# Nanobody mutants against gamma-glutamyl-gamma-aminobutyrate hydrolase

The target is gamma-glutamyl-gamma-aminobutyrate hydrolase: MTAKQPLIGVPACVRSMDQMPFHVVGDKYVRAVSLGAKGIPVVFPALGDLIPLAEMIDRLDGIMLTGSPSNVHPTRYGQTPTPEAEPHDEWRDETTLPLIELALEHGVPLFAICRGYQELNVALGGTLYPRVHELEGRLDHRAPKVENMDIKYGPRHSVDLTPGGELEKILGVRRIEINSLHWQAIDQVADRLAIEAIAPDGTYEAVSVKGASTFALGVQWHPEYKVRENPASLKMFEAFGDAARQRAEARAQGRLALAV

Starting nanobody, numbered sequentially: QVQLVESGGGMVQPGGSLRLSCAASGFSIGDYGSSWVRRAPGKGPEWVSTISSKGGKASYADSVKGRFTISRDNAKNTLYLQMNSLKPEDTALYYCTAWTSSSKTESGIQDVYWGQGTQVTVSS

Structure prediction before any mutation:
């Protein structure tokens, strides 16, 4: 019997290049899907309600939400826009926020990274701190100011994993070292999310979706960076890929419950 | 030997009080920010309170504001959590942490210590 490689959707960011909008995904993310999850990455445009997202979901075996320099628009979690919360990517917000609920509702494996982790929380009703490094008594979670990318994405601090949680089950350990390249963090955790990791300063670093039928995990750090060079990162992507393969198998056997 | 050791946990009735201590050894806690984190049975970690390295600024989770007070005595190398008006939902393993944003190496790794925890049980 031949297992089909899963088709893993990666929603794009919209960025201006030479004054023209482009739909882009960072190279490290598509490589992590291919090399870590062992899936076929499919980048798709951030076109919001111009795309029938339920039909898109029916064609995918998994979804990975990427990090980005942009921030979720504060009105999406009930806050007033400020210059400190810029830049935004409203087309991405219009795409990923409704996509999250559809993916969870229809059992599509979901891996949410950095900005995607924050989108997962906001989509389910949670809130964000716009600038965690300005909160009293918190670590500076921003990247070190160096040009070497291996140092920028290198280990920064440890996190404590929830005993008996989904991350501990995947990784087999209680504590890991993570990189840290973020300005924002979860403030209020959505009721549907369980905490999977916490930083020593109390910043929540990972969540899972309570009662999910499949892989549904968000992490604030960057496990996609050189995925094969970090054993913990590789294990997370392998678990995601395994869940996506299960959906691909169900599709091939006609057992998939379609959204439309 | 670098460590954080918590003490002062135990069983208490609702409405009671406990004072937790976190003693640092092998380093000076006065150079570090510190937090208390708790884990209830079957639940993930919950941040409780944070205090700056010099003790001038403290913050609290909404669930404990007005009932809990974090403090430190840097001369004794010890962090404290005074817990008043305790409720059954405060039942958890409480552990302390210490951190600084300063890196000791060019790698950018931040200096972080974790305690093992002390059990607090609030039951009638």
């Amino acid at each position: 019997m031949t297992a089909k490689q899963p088709l893993i959707g990666v929603p794009a960011c919209v960025r201006s290049m030479d004054q023209m909008p482009f739909h882009v995904v960072g190279d490290k993310y598509v490589r992590a899907v291919s090399l870590g999850a062992k899936g076929i990455p499919v980048v798709f445009p951030a076109l919001g309600d111009l795309i029938p997202l339920a039909e898109m979901i029916d064609r995918l075996d998994g979804i990975m939400l990427t990090g980005s320099p942009s921030n979720v628009h504060p009105t999406r979690y009930g806050q007033t826009p400020t210059p400190e919360a810029e830049p935004h990517d409203e087309w991405r917000d219009e795409t990923t926020l409704p996509l999250i609920e559809l993916a969870l509702e229809h059992g599509v494996p979901l891996f949410a990274i950095c900005r995607g982790y924050q989108e997962l929380n906001v989509a389910l009703g949670g809130t964000l701190y716009p600038r965690v490094h300005e909160l009293e008594g918190r670590l500076d979670h921003r990247a070190p100011k160096v040009e070497n990318m291996d140092i920028k994405y290198g280990p920064r601090h440890s996190v404590d994993l929830t005993p008996g949680g989904e991350l501990e089950k995947i990784l087999g350990v209680r504590r890991i070292e993570i990189n840290s390249l973020h300005w924002q963090a979860i403030d209020q955790v959505a009721d549907r999310l369980a905490i999977e990791a916490i930083a020593p300063d109390g910043t929540y670093e990972a969540v899972s979706v309570k009662g999910a039928s499949t892989f549904a995990l968000g992490v604030q750090w960057h496990p996609e960076y050189k995925v094969r060079e970090n054993p913990a990162s590789l294990k997370m992507f392998e678990a995601f890929g395994d869940a996506a393969r299960q959906r691909a198998e169900a599709r091939a056997q006609g057992r998939l419950a379609l959204a439309v | 030997q670098v460590q954080l050791v918590e003490s002062g946990g135990g069983m208490v009735q609702p409405g009671g009080s406990l004072r937790l201590s976190c003693a640092a050894s092998g380093f000076s806690i006065g150079d570090y920010g510190s937090s208390w984190v708790r884990r209830a049975p079957g639940k993930g970690p919950e941040w409780v309170s944070t205090i700056s390295s010099k003790g001038g600024k403290a913050s609290y989770a909404d669930s404990v504001k007005g009932r809990f007070t974090i403090s430190r005595d840097n001369a004794k190398n010890t962090l404290y959590l005074q817990m008043n008006s305790l409720k059954p939902e405060d039942t958890a393993l409480y552990y302390c942490t210490a951190w600084t944003s300063s890196s000791k190496t060019e790698s950018g790794i931040q200096d972080v210590y974790w305690g093992q925890g002390t059990q607090v049980t609030v039951s009638s």

All structures and binding outcomes here are computed predictions, and none comes from an assay.

## 1. W99L+I109V

The predicted affinity of W99L+I109V is compromised relative to the starting design, which remains the reference. Both mutations lie in the binder's CDR3, where W99 rests against target G137, L139, P200 and D201, and I109 against target P155. The mutant cannot be placed reliably on the target. Leucine may be too small to replace a ring that spans separate target loops, but its effect cannot be separated from that of I109V.

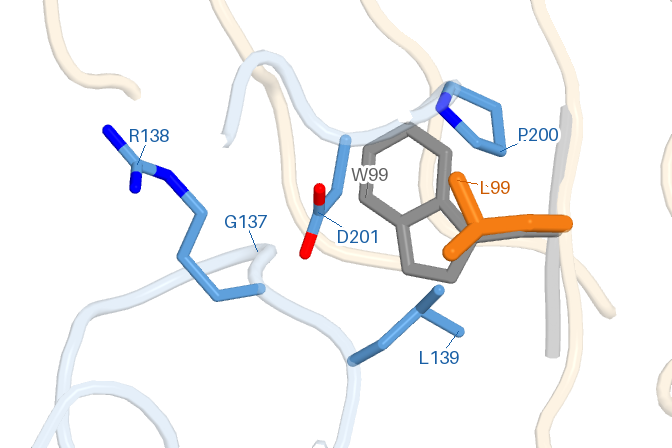
W99L is shown with the old side chain in gray, the new one in orange, and target G137, R138, L139, P200 and D201 in blue. These views use one predicted model apiece and draw its polar contacts as dashes; only those that persist from model to model count as bonds in the text.

## 2. S35R

Against the reference, S35R is predicted to lose heavily on binding. The small CDR1 serine only grazes target P200 and D201, and the arginine mutant has no dependable bound structure. There is probably too little room here for a long, charged side chain.

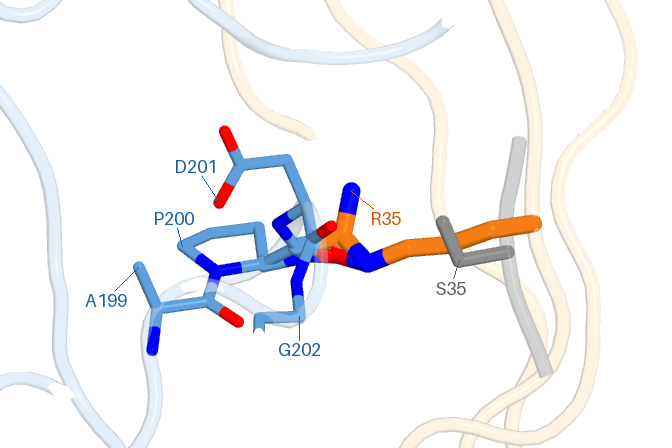
S35R is shown beside target A199, P200, D201 and G202.

## 3. S35L+V112I

The next mutant is S35L+V112I, and its modelled binding is greatly diminished. In the reference, V112 of CDR3 sits against target P200, which binder S35 also brushes. The mutant's placement is uncertain. Crowding at position 35 would fit both this result and S35R, although the larger residue at 112 may contribute.

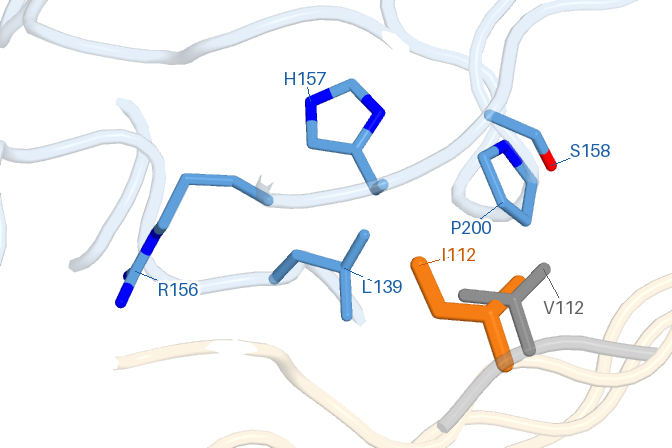
V112I is shown with target L139, R156, H157, S158 and P200.

## 4. S101T

S101T keeps predicted binding about steady. The CDR3 serine hydrogen-bonds to the backbone of target D140, whereas threonine, with its extra methyl group, leans on target L139. Binder Q110 also loses its bond to that backbone. The nonpolar contact may offset the polar losses, and the reference keeps serine.

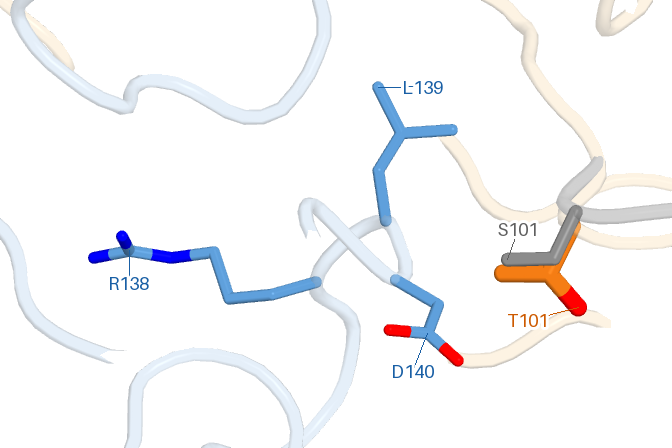
S101T is shown near target R138, L139 and D140.

## 5. S107R

Checked in silico, S107R looks like a wash. The CDR3 serine makes only glancing contact with target I151 and P155, and arginine merely skims I151. The added charge finds no partner at this peripheral position, and the mutation is not kept.

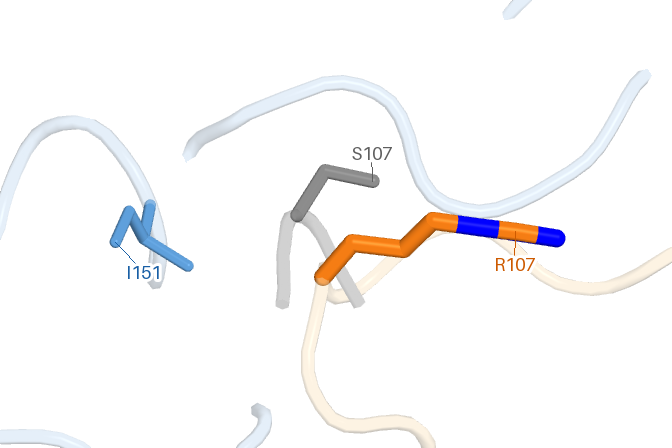
S107R is shown next to target I151.

## 6. G108Q

Predicted affinity after G108Q stands above that of the reference. Glycine at this CDR3 position offers only a backbone hydrogen bond to target R156. Glutamine preserves it and lays a side chain against target loop residues P144 and V146 and helix residue I151. Covering this nonpolar patch, perhaps with the glutamine's methylene groups, is the likely benefit. The mutant becomes the reference.

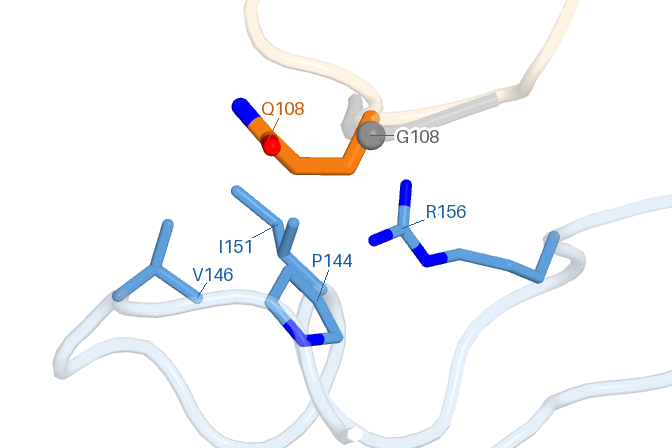
G108Q is shown with target P144, V146, I151 and R156.

## 7. W99Y+S101N

For W99Y+S101N, computed affinity is compromised. Tyrosine retains the tryptophan's contacts with target G137, R138, L139, P200 and D201 and adds a hydrogen bond to the G137 backbone. Asparagine gives up the serine's bond to target D140 and scarcely reaches the surface.

Elsewhere, binder S35 loses a bond to the backbone of target P200, binder Q108 leaves target V146, and binder Q110 shifts its packing from target R156 to L139. These changes may outweigh the new bond, but neither mutation is tested alone. The reference is unchanged.

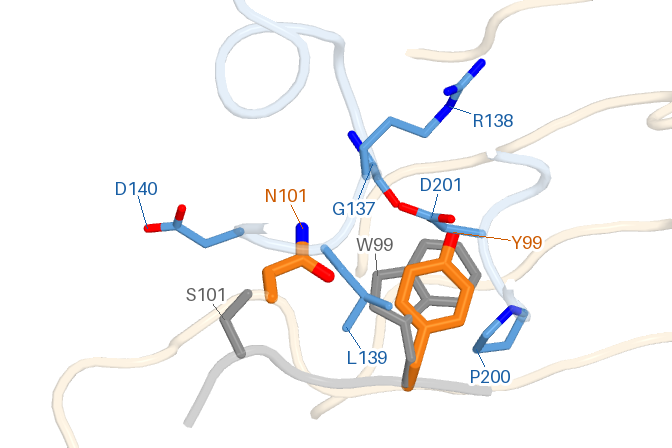
W99Y+S101N is shown among target G137, R138, L139, D140, P200 and D201.

## 8. Q110N

Against the reference, Q110N is expected to tie on binding. The shorter CDR3 side chain touches target L139 in place of R156, and binder S101 loses its bond to target D140. The main-chain hydrogen bond between position 110 and target R156 survives, which may explain the tolerance. Glutamine stays in the reference.

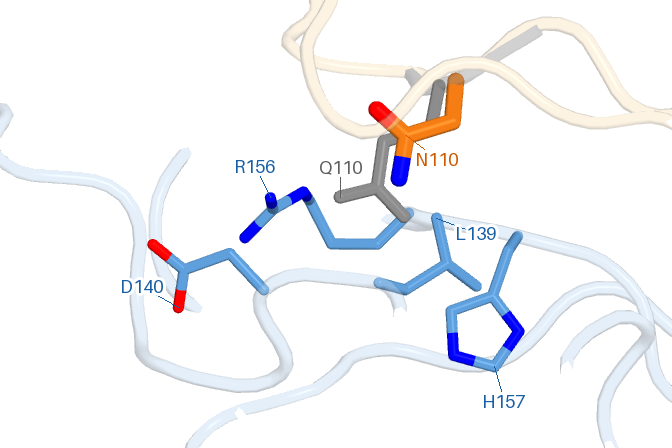
Q110N is shown beside target L139, D140, R156 and H157.

## 9. G33N+W99Y

Here G33N+W99Y is examined, and predicted binding is enhanced. G33 in CDR1 has no stable contact, whereas asparagine rests on target G137 and hydrogen-bonds to its backbone. Tyrosine at 99 again bonds to that backbone while preserving the aromatic packing.

Binder S52 gains packing and a hydrogen bond with target E136, and binder Q110 reaches target L139. Binder S35 and S101 lose their bonds to the target backbone, and Q108 loses contact with target V146. The contrast with W99Y+S101N suggests that G33N helps, that S101N hurts, or both, while the tyrosine's own effect remains unknown. Both G33N and W99Y enter the reference.

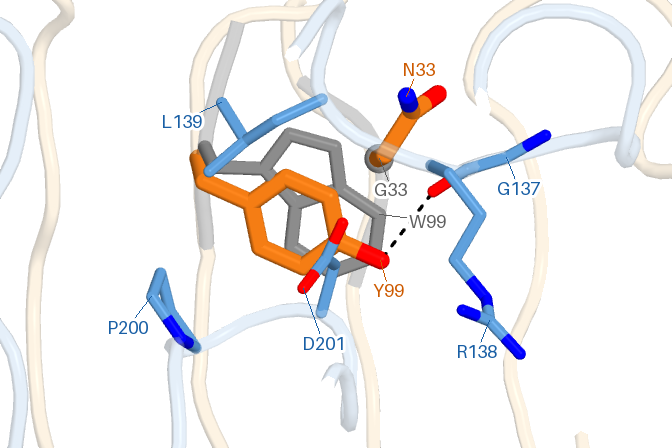
G33N+W99Y is shown with target G137, R138, L139, P200 and D201.

## 10. Y99N+I109L

Y99N+I109L sharply lowers modelled binding and is not kept. It removes the ring that bridges the target loops around G137 and P200, and reshapes the side chain lying on target P155. No trustworthy bound arrangement emerges. As with W99L+I109V, losing the aromatic ring is a plausible cause, but both mutants also alter position 109.

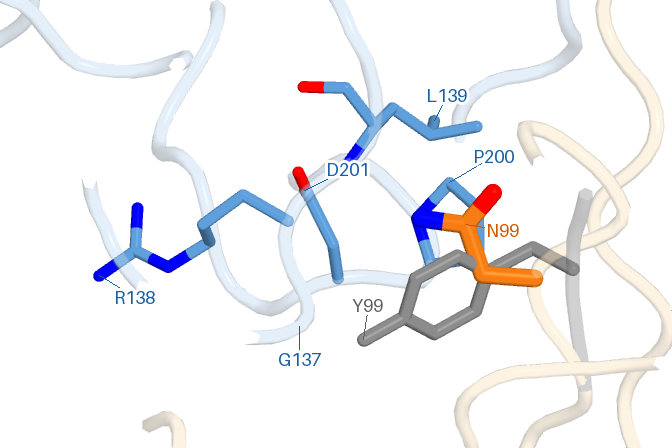
Y99N, laid onto the earlier design's pose, is shown with target G137, R138, L139, P200 and D201.

## 11. T97V+Q110I

In silico, T97V+Q110I appears to bind about as well as the reference, which is retained. In CDR3, valine keeps the threonine's packing against target P200 but lacks the hydroxyl that bonds to its backbone. Isoleucine reproduces the glutamine's contacts with target L139 and R156, including the main-chain bond.

Binder S35 gains a bond to the backbone of target P200, and binder Y95 settles against target D160. These gains may balance the losses, which include binder N33's packing against target G137 and binder S52's contacts with target E136.

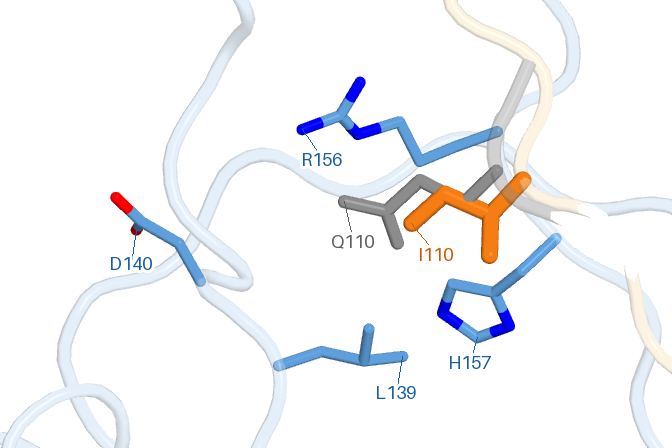
Q110I is shown near target L139, D140, R156 and H157.

## 12. S103K

Computed affinity after S103K stands roughly level with that of the reference. The CDR3 serine touches target D140, while lysine makes no lasting contact despite the nearby acid. The serine's contact therefore seems to contribute little. The mutation is not carried forward.

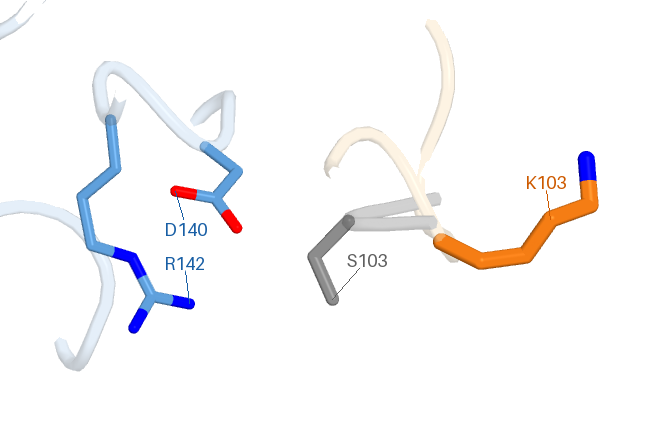
S103K is shown beside target D140 and R142.

## 13. N33H

For N33H, predicted affinity is improved. Histidine stays against target G137 but loses the asparagine's bond to its backbone, and binder S52 loses its bond to target E136. In exchange, binder S101 regains its bond to target D140, and binder Q108 returns to target V146. The ring may let CDR3 seat more favorably, although the contacts alone do not clearly explain the gain. This mutant becomes the reference.

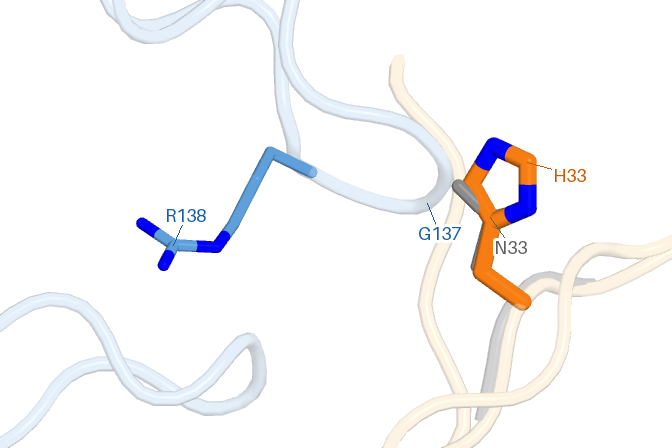
N33H is shown next to target G137 and R138.

## 14. T100V+I109D

Against the reference, T100V+I109D is predicted to lose on binding and is set aside. CDR3 position 100 hardly meets target L139 with either side chain. Aspartate at 109 gives up the isoleucine's contact with target P155 and puts a negative charge near target E177, while binder Q108 loses its packing against target P144 and V146. Repulsion and lost nonpolar contact are the likely causes, though I109D is not tested alone.

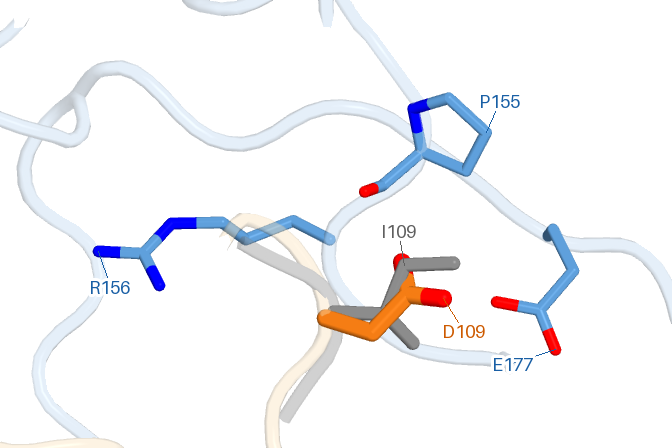
I109D is shown with target P155, R156 and E177.

## Final design and target preferences

The best design is mutant 13, which carries G33H+W99Y+G108Q relative to the start and is predicted to bind far better than it.

Final sequence: QVQLVESGGGMVQPGGSLRLSCAASGFSIGDYHSSWVRRAPGKGPEWVSTISSKGGKASYADSVKGRFTISRDNAKNTLYLQMNSLKPEDTALYYCTAYTSSSKTESQIQDVYWGQGTQVTVSS

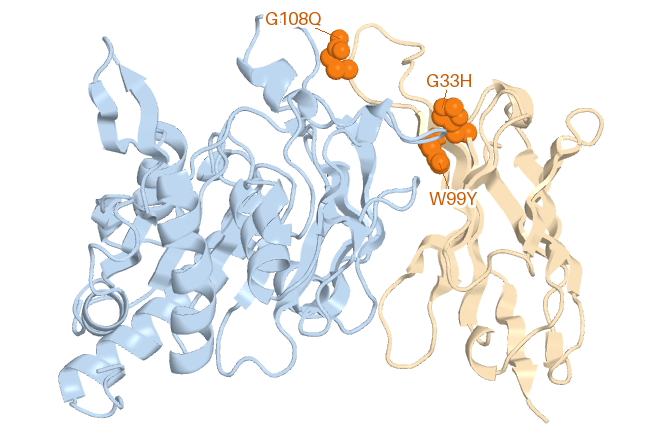
The final complex is shown with the target in pale blue, the binder in pale orange and the side chains that differ from the start as orange spheres.

Much of the modelled interface comes from binder framework residues that are never varied. Nonpolar V37 and P45 cover target I198, W47 meets target G202 and Y204, and W114 lies across target S158 to D160, R175, A199 and P200. Target D160 also takes a salt bridge from binder R39 and a hydrogen bond from binder Y95.

In the binder's loops, the predictions favor histidine at 33 against target G137, an aromatic ring at 99 between target L139 and P200, and glutamine at 108 over target P144, V146 and I151. They also favor isoleucine at 109 on target P155, although the evidence for 99 and 109 comes only from paired mutations. Binder position 110 bonds to target R156 through its backbone and accepts polar or nonpolar side chains.

The predictions argue against bulk at binder position 35, a smaller nonaromatic residue at 99 and a negative charge at 109, and they show no benefit from positive charge at 103 or 107.